# Side chain by side chain: a minibinder for the Dok-7 PH domain

The starting design is an 81-residue minibinder that lays two helices across strands and loops of its target, the PH domain of Dok-7 from Takifugu rubripes.

Target: SVVVEGYARLRDGKKWKTRWLVLRKPSPVADCLLLLVFKDKSDKVQGNKERLSATLEELCGLEVGPWYEGVAFTLAILCLTQTTLLGFDSKEALLAWDARLRYSLG

Starting design: DREKEVIREFIRNIREVASEIREEAARDPDAPVVIVFPVPGYGGIAKGFSPRSRRAIRQLKDYLSFFVSSYPNYELVFVDD

A model of the two together, with the target as the first chain:
């Protein structure tokens, strides 16, 4: 089921890209997250293919970060295999995503 | 297996550093806090690791450097002995 979705900035190498992100659990018993990345909300709503999908497994934690390269509110998803860096335009959005993700991961 | 344990430990160290910085910044929000953290460099310990594990360690080093650089009164020091 969907844990959280909405517009957020996704760090893509050296640039922030605004995307419609969907973070969901693949099953109720999963301890990983599936990240689906769409160009915009319209693509997701119309059922168009995501630009990227990634399984975020071996999660070790979430870290609320400070300002980074023009984005004031950042959240890092720390996995043994990769680090996913998200950015938000408000503190409220950051806290909502952080809370939803922490609750879902237990 | 050994590679995963090294990466897990690196993540723990990053989270501890981040927690310490946030606590110090919150304790005195009106004045800069100058804390120097000697954080071990993990670049050398990744020698011989798979390309996937080396990339994961690189991403973590980049994140740590980013986190510390966002606090102008803090200095990141990697200790390679």
């Amino acid at each position: 089921s969907v844990v959280v979705e909405g517009y957020a900035r996704l760090r893509d190498g050296k640039k922030w890209k605004t995307r419609w992100l969907v973070l969901r659990k693949p099953s109720p018993v999963a301890d990983c997250l599936l990240l689906l990345v769409f160009k915009d909300k319209s693509d997701k709503v119309q059922g168009n293919k995501e630009r990227l999908s990634a399984t975020l497994e071996e999660l070790c934690g979430l870290e609320v970060g400070p300002w980074y390269e023009g984005v004031a509110f950042t959240l890092a998803i720390l996995c043994l295999t990769q680090t996913t860096l998200l950015g938000f335009d408000s503190k409220e959005a950051l806290l909502a995503w952080d809370a939803r993700l922490r609750y879902s991961l237990g | 297996d050994r590679e995963k344990e090294v990466i897990r430990e690196f993540i723990r160290n990053i989270r501890e550093v981040a927690s310490e910085i946030r606590e110090e910044a919150a304790r005195d929000p009106d004045a800069p806090v100058v804390i120097v953290f000697p954080v071990p460099g993990y670049g050398g310990i990744a020698k011989g690791f798979s390309p996937r594990s080396r990339r994961a360690i690189r991403q973590l080093k980049d994140y740590l450097s980013f986190f510390v650089s966002s606090y102008p009164n803090y200095e990141l020091v990697f200790v390679d002995d």

On the binder's first helix, K4, I7, R8 and I11 gather around target L80, while R15 and R22 form salt bridges with target E63. On the second, Q59 hydrogen-bonds to the backbone of target T83, Y63 covers target A76 and L85, and F66, F67 and S70 meet target P66.

All structures and effects on binding here come from computation, not experiment. Each trial changes the template, meaning the best design so far, and is compared with it.

## Trial 1: A18→L

Does A18→L make a better, worse or equivalent binder?

Prediction: a better binder. On the first helix, alanine only grazes target E63, whereas the longer leucine rests against it, plausibly filling spare room. Binder Y63 also gains contact with target L78, and R8 replaces K4 as the salt-bridge partner of target E58. The template takes on L18.

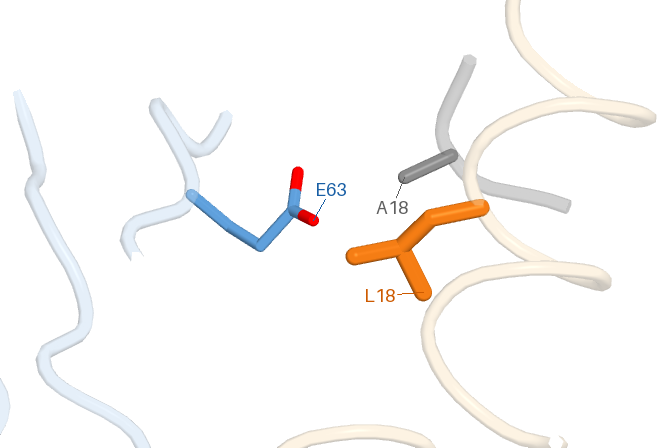
A18→L beside target E63, with the old side chain in gray, the new in orange and target residues in blue. The close-ups each come from a single predicted structure, whose polar contacts are dashed; only those that persist from model to model count as bonds in the text.

## Trial 2: R15→E and R22→I

True or false: with R15→E and R22→I, the variant binds about as well as the template?

Prediction: false; it binds worse. Both arginines lose their salt bridges to target E63 and their hydrogen bonds to the target backbone, at C60 and V64. I22 finds no steady partner, and E15 puts a negative charge near E63, which probably repels it. Neither change is kept.

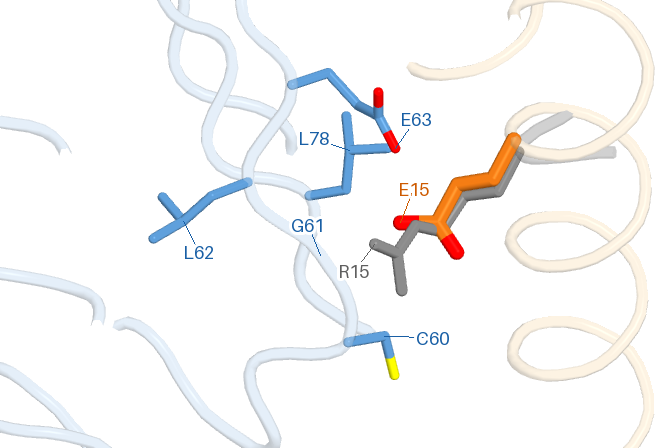
R15→E with target C60, G61, E63 and L78.

## Trial 3: R22→G and Q59→H

Is binding preserved with R22→G and Q59→H?

Prediction: no, it is greatly reduced. The variant cannot be placed reliably on the target, so its contacts are unknown. In the template, R22 pairs with target E63, and both replaced residues hydrogen-bond to the target backbone. Glycine may also loosen the helix, but the two changes cannot be judged separately.

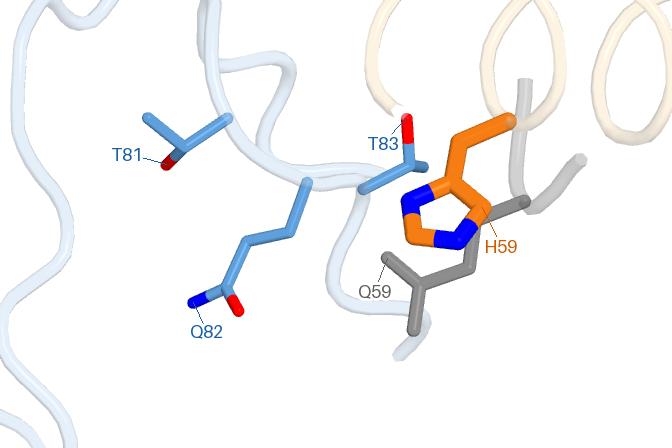
Q59→H with target T81, Q82 and T83.

## Trial 4: R8→K and Q59→L

Is the R8→K, Q59→L variant better, worse or equivalent?

Prediction: a far worse binder, with no trustworthy placement. Lysine keeps the charge that R8 offers target E58, though with a different reach. Leucine's side chain cannot replace the hydrogen bond from Q59 to target T83, which may be the greater loss.

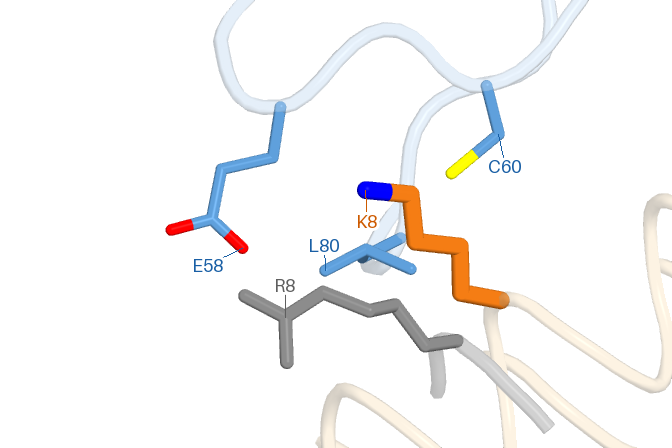
R8→K with target E58, C60 and L80.

## Trial 5: A56→W and S70→V

True or false: A56→W with S70→V leaves binding about the same?

Prediction: false; binding is far worse. On the second helix, A56 skims target L80 and T81, and S70 lies against target P66. The variant's position is uncertain, but tryptophan may be too bulky so near the target loop, and branched valine is a poor helix former.

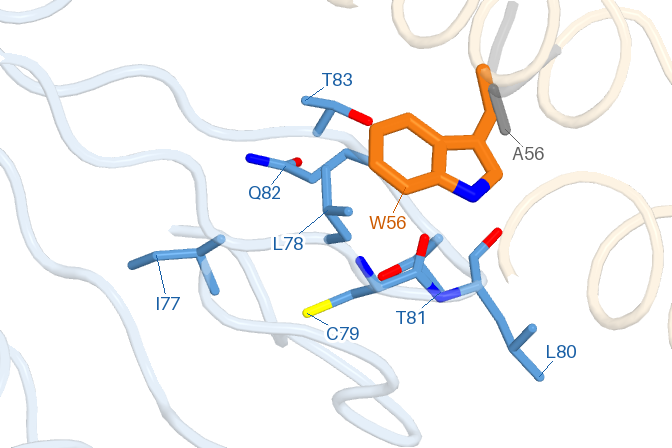
A56→W near target L78, L80, T81 and T83, with the variant laid onto the template's pose.

## Trial 6: R8→M and I11→T

Does binding hold up under R8→M and I11→T?

Prediction: no, it falls sharply, and no dependable complex emerges. Methionine cannot form the salt bridge from R8 to target E58. Threonine is smaller and more polar than I11, so it probably suits the hydrophobic patch at target C60, L78 and C79 less well.

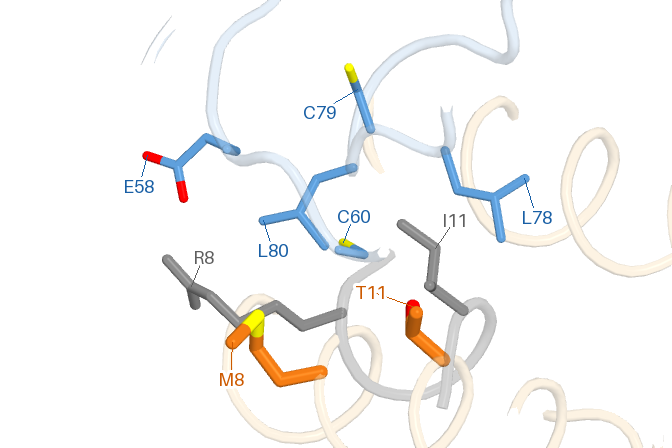
R8→M and I11→T with target E58, C60, L78, C79 and L80.

## Trial 7: I7→W and L18→H

Do I7→W and L18→H give a better, worse or equivalent binder?

Prediction: a much worse binder, with its docking unresolved. In the template, I7 leans on target L80 and L18 on target E63. Rigid rings may fit poorly where these aliphatic side chains sit, though either change could be responsible.

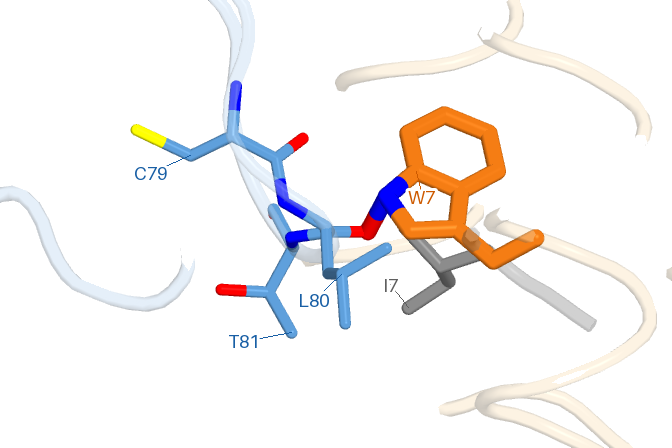
I7→W with target C79, L80 and T81.

## Trial 8: Q59→T

True or false: the Q59→T variant and the template bind about equally?

Prediction: false; the variant binds far worse. Threonine still touches target T83, but the hydrogen bond to its backbone is gone, presumably because the shorter side chain cannot reach. Binder R15 and F66 also lose contact with target G61 and T74, respectively. This lone change suggests that glutamine's length and amide matter here.

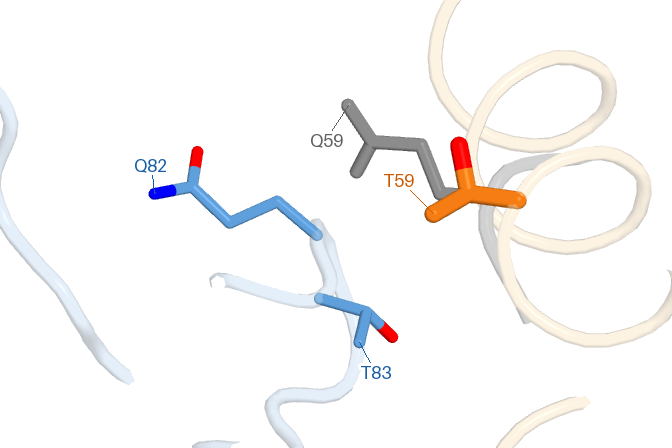
Q59→T with target Q82 and T83.

## Trial 9: I11→Y and Q59→E

Is binding preserved after I11→Y and Q59→E?

Prediction: no, it drops steeply, leaving no reliable bound arrangement. Tyrosine may crowd the spot I11 occupies against target C60 and L78. Glutamate has glutamine's shape but adds a charge and cannot donate a hydrogen bond, which could break the link to target T83.

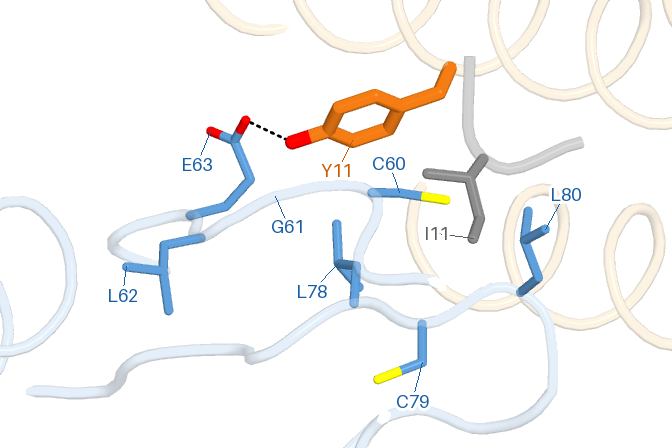
I11→Y with target C60, L78, C79 and L80.

## Trial 10: R8→N and R15→Y

Better, worse or equivalent: how does R8→N with R15→Y compare?

Prediction: a far worse binder, whose contacts cannot be read with confidence. The changes remove the charges that pair with target E58 and E63. Tyrosine is also unlikely to reproduce the hydrogen bond from R15 to the backbone of target C60.

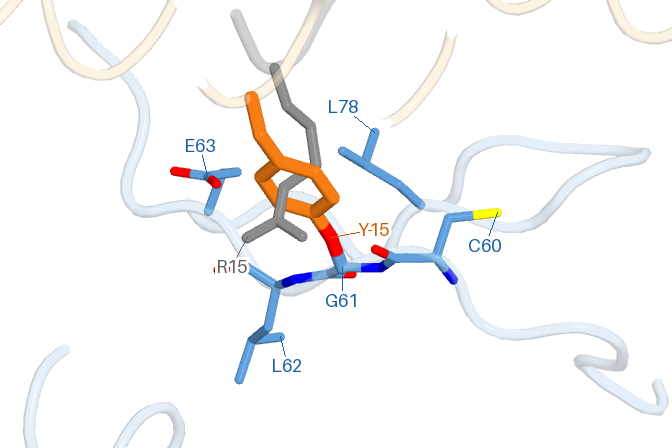
R15→Y with target C60, G61, E63 and L78.

## Trial 11: L60→M

True or false: L60→M makes little difference to binding?

Prediction: false; the variant binds worse. On the second helix, leucine only brushes target L78 and T83, and methionine is similarly loose against target C79, L80 and T83. Elsewhere, binder K4 gains a salt bridge to target E58, while R15 nears the like-charged target R102. These mixed shifts do not clearly explain the result. The template still carries only A18→L.

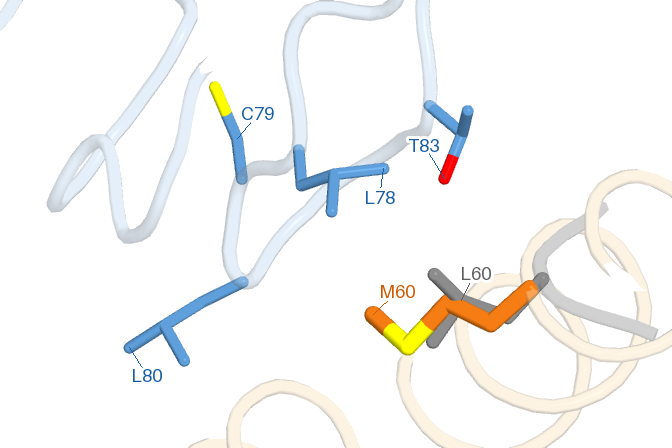
L60→M with target L78, C79, L80 and T83.

## Trial 12: S19→R and R22→M

Does the S19→R, R22→M variant preserve binding?

Prediction: preserved and improved. M22 gives up the salt bridge to target E63 and the hydrogen bond to target V64. One helical turn away, R19 now pairs with E63, where serine had no steady contact. Binder F66 also gains contact with target W16 and P66. The charge may be better placed at 19, though neither change is tested alone. Both join the template.

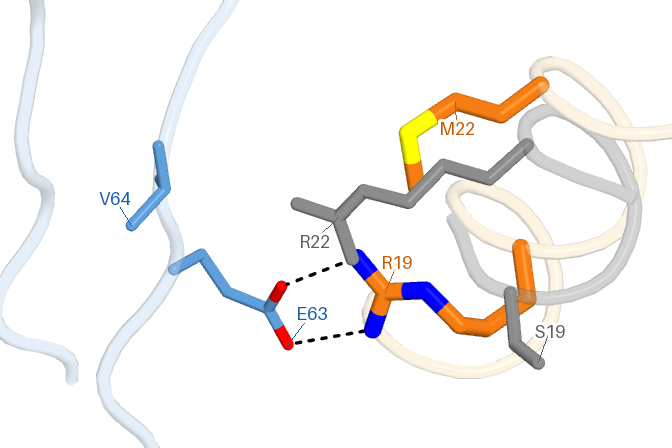
S19→R and R22→M with target E63 and V64.

## Trial 13: R15→F and S70→F

True or false: a variant with R15→F and S70→F roughly matches the template?

Prediction: false; it binds far worse and has no well-defined position. Phenylalanine offers neither the salt bridge from R15 to target E63 nor its hydrogen bond to target C60. At 70, a large ring may not fit where serine meets target P66.

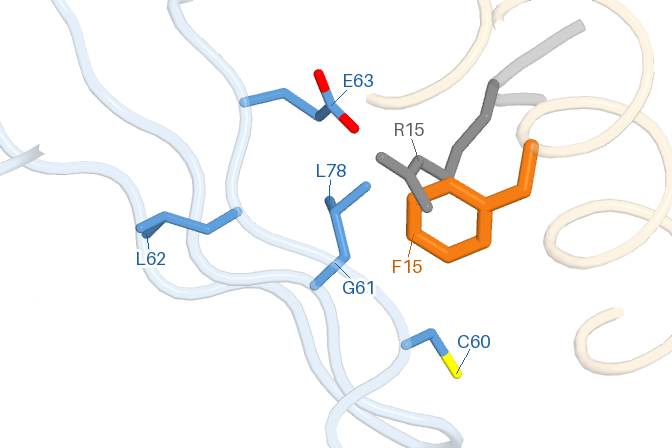
R15→F with target C60, G61, E63 and L78.

## Trial 14: A56→G and Y63→F

True or false: binding stays about level with A56→G and Y63→F?

Prediction: false; it is much weaker, and the bound geometry is uncertain. Y63 spans target A76, L78, T83 and L85, and phenylalanine keeps its ring, so the contacts offer no obvious explanation. The lost hydroxyl may matter, or glycine may destabilize the second helix near target T81.

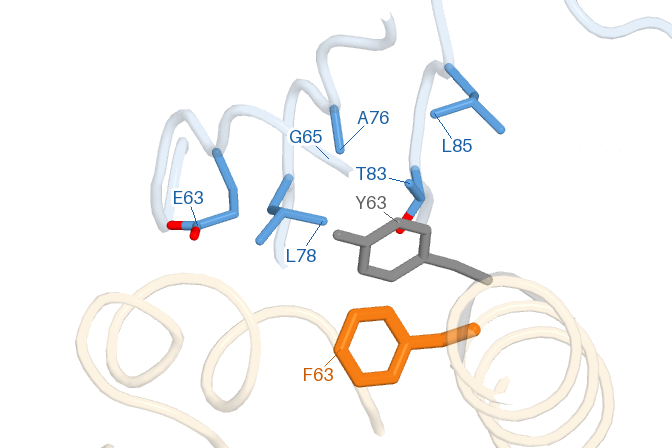
Y63→F with target E63, A76, L78, T83 and L85.

## Trial 15: S69→D

Is binding maintained with S69→D?

Prediction: no, it is reduced. Serine has no steady target partner, and aspartate only just reaches target Y68, while binder Y63 loses contact with target L85. The new charge gains no salt bridge and may disturb the seating of the second helix.

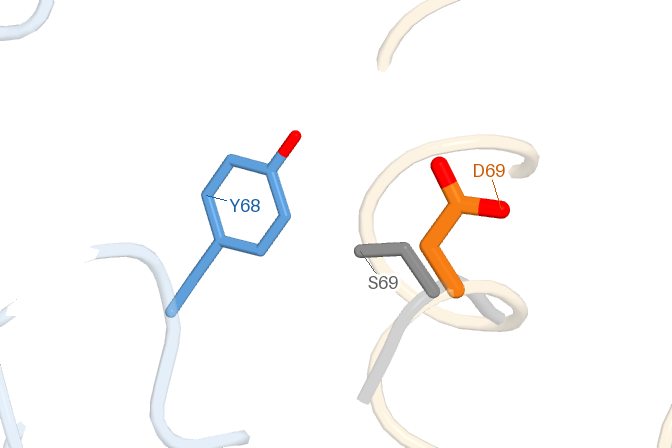
S69→D with target Y68.

## Trial 16: K4→V and R15→K

Do K4→V and R15→K make the binder better, worse or equivalent?

Prediction: far worse, with no credible docked structure. Lysine retains the charge at 15 but lacks arginine's broad guanidinium group, which may be needed to engage target E63 and the C60 backbone together. Valine also shortens and neutralizes a side chain that lies against target L80.

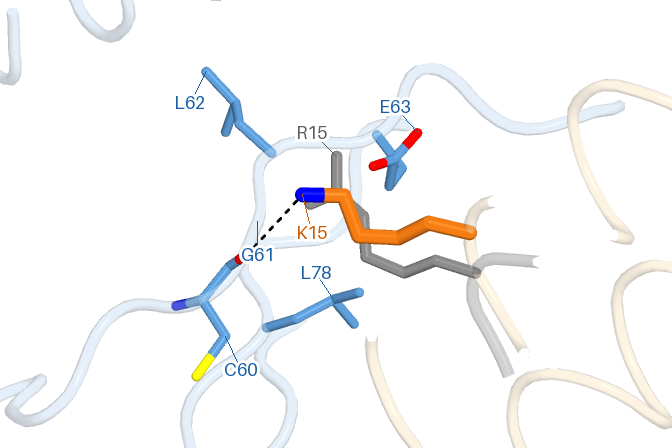
R15→K with target C60, G61, E63 and L78.

## Trial 17: I7→L and Q59→M

True or false: the I7→L, Q59→M variant binds much like the template?

Prediction: false; it binds far worse. L7 still meets target L80. M59 touches target Q82 and T83 but loses the backbone hydrogen bond, echoing Q59→T and suggesting that touch alone is insufficient. Binder I11, Y63 and F66 also lose contact with target L78, L85 and W16, respectively.

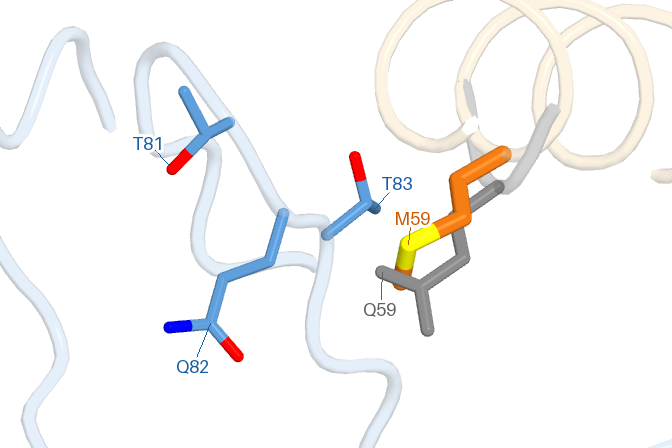
Q59→M with target T81, Q82 and T83.

## Trial 18: E5→A and V39→A

Is binding preserved with E5→A and V39→A?

Prediction: preserved and improved. Neither position 5, on the first helix, nor 39, on the first strand, has a steady target contact before or after, so the effect is probably indirect. Binder A56, S70 and Y71 gain contact with target T81, V71 and P66, respectively, while R15 leaves target G61 and F66 leaves target P66. Both changes enter the template.

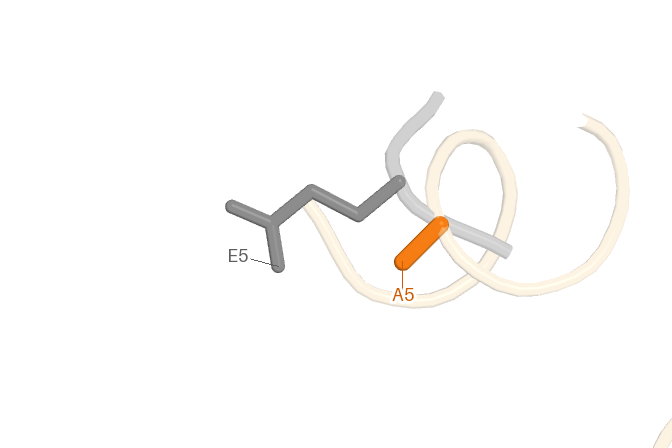
E5→A, with no target residue close enough to draw.

## Trial 19: K4→R and I7→P

Is the K4→R, I7→P variant better, worse or equivalent?

Prediction: a far worse binder that cannot be positioned with confidence. Arginine could in principle keep the salt bridge from K4 to target E58. Proline, however, lacks a backbone NH and may distort the helix where I7 meets target L80. The template stays as it is.

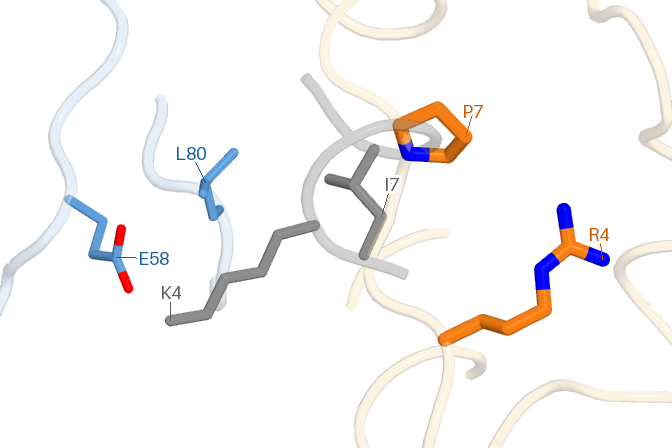
K4→R and I7→P near target E58 and L80, with the variant laid onto the template's pose.

## The design with E5→A, A18→L, S19→R, R22→M and V39→A

The best design overall comes from trial 18. It has a confidently modelled interface and is predicted to bind far better than the start.

Final design: DREKAVIREFIRNIREVLREIMEEAARDPDAPVVIVFPAPGYGGIAKGFSPRSRRAIRQLKDYLSFFVSSYPNYELVFVDD

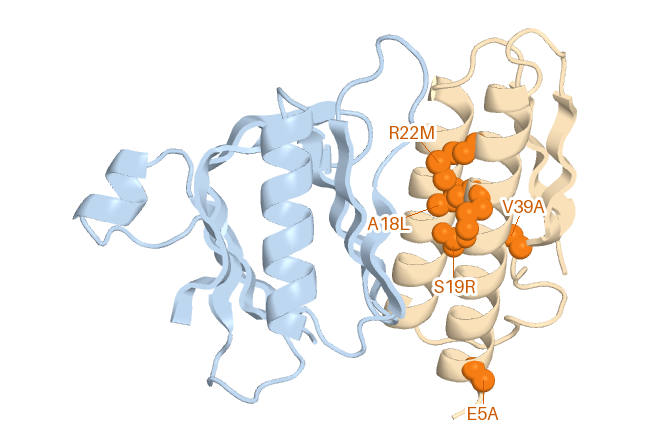
The final complex, with the target pale blue, the binder pale orange and side chains that differ from the start as orange spheres.

## What this target wants from a binder

The predictions favor hydrophobic cover flanked by well-placed polar groups. Aliphatic I7 and I11 cover the patch at target C60, L78 and L80, and aromatic Y63 lies across target A76, L78 and L85. Binder F66 meets target W16 and T74, while F67, S70 and Y71 line the loop at target P66.

The clearest polar preference is glutamine at binder position 59, bonded to the backbone of target T83. Around target E63, the predictions favor arginine at 15, leucine at 18, and arginine at 19 together with methionine at 22. A positive residue at 4 or 8 can pair with target E58. Leucine is preferred to methionine at 60, and alanines at 5 and 39 help as a pair.

The predictions argue against replacing binder Q59 or R15, even conservatively, although R15 is only changed alongside other residues. Aspartate at 69 is also disfavored. More tentatively, since the evidence comes from paired changes, they discourage bulky rings at 7, 11, 56 and 70, and glycine or proline within the contacting helices.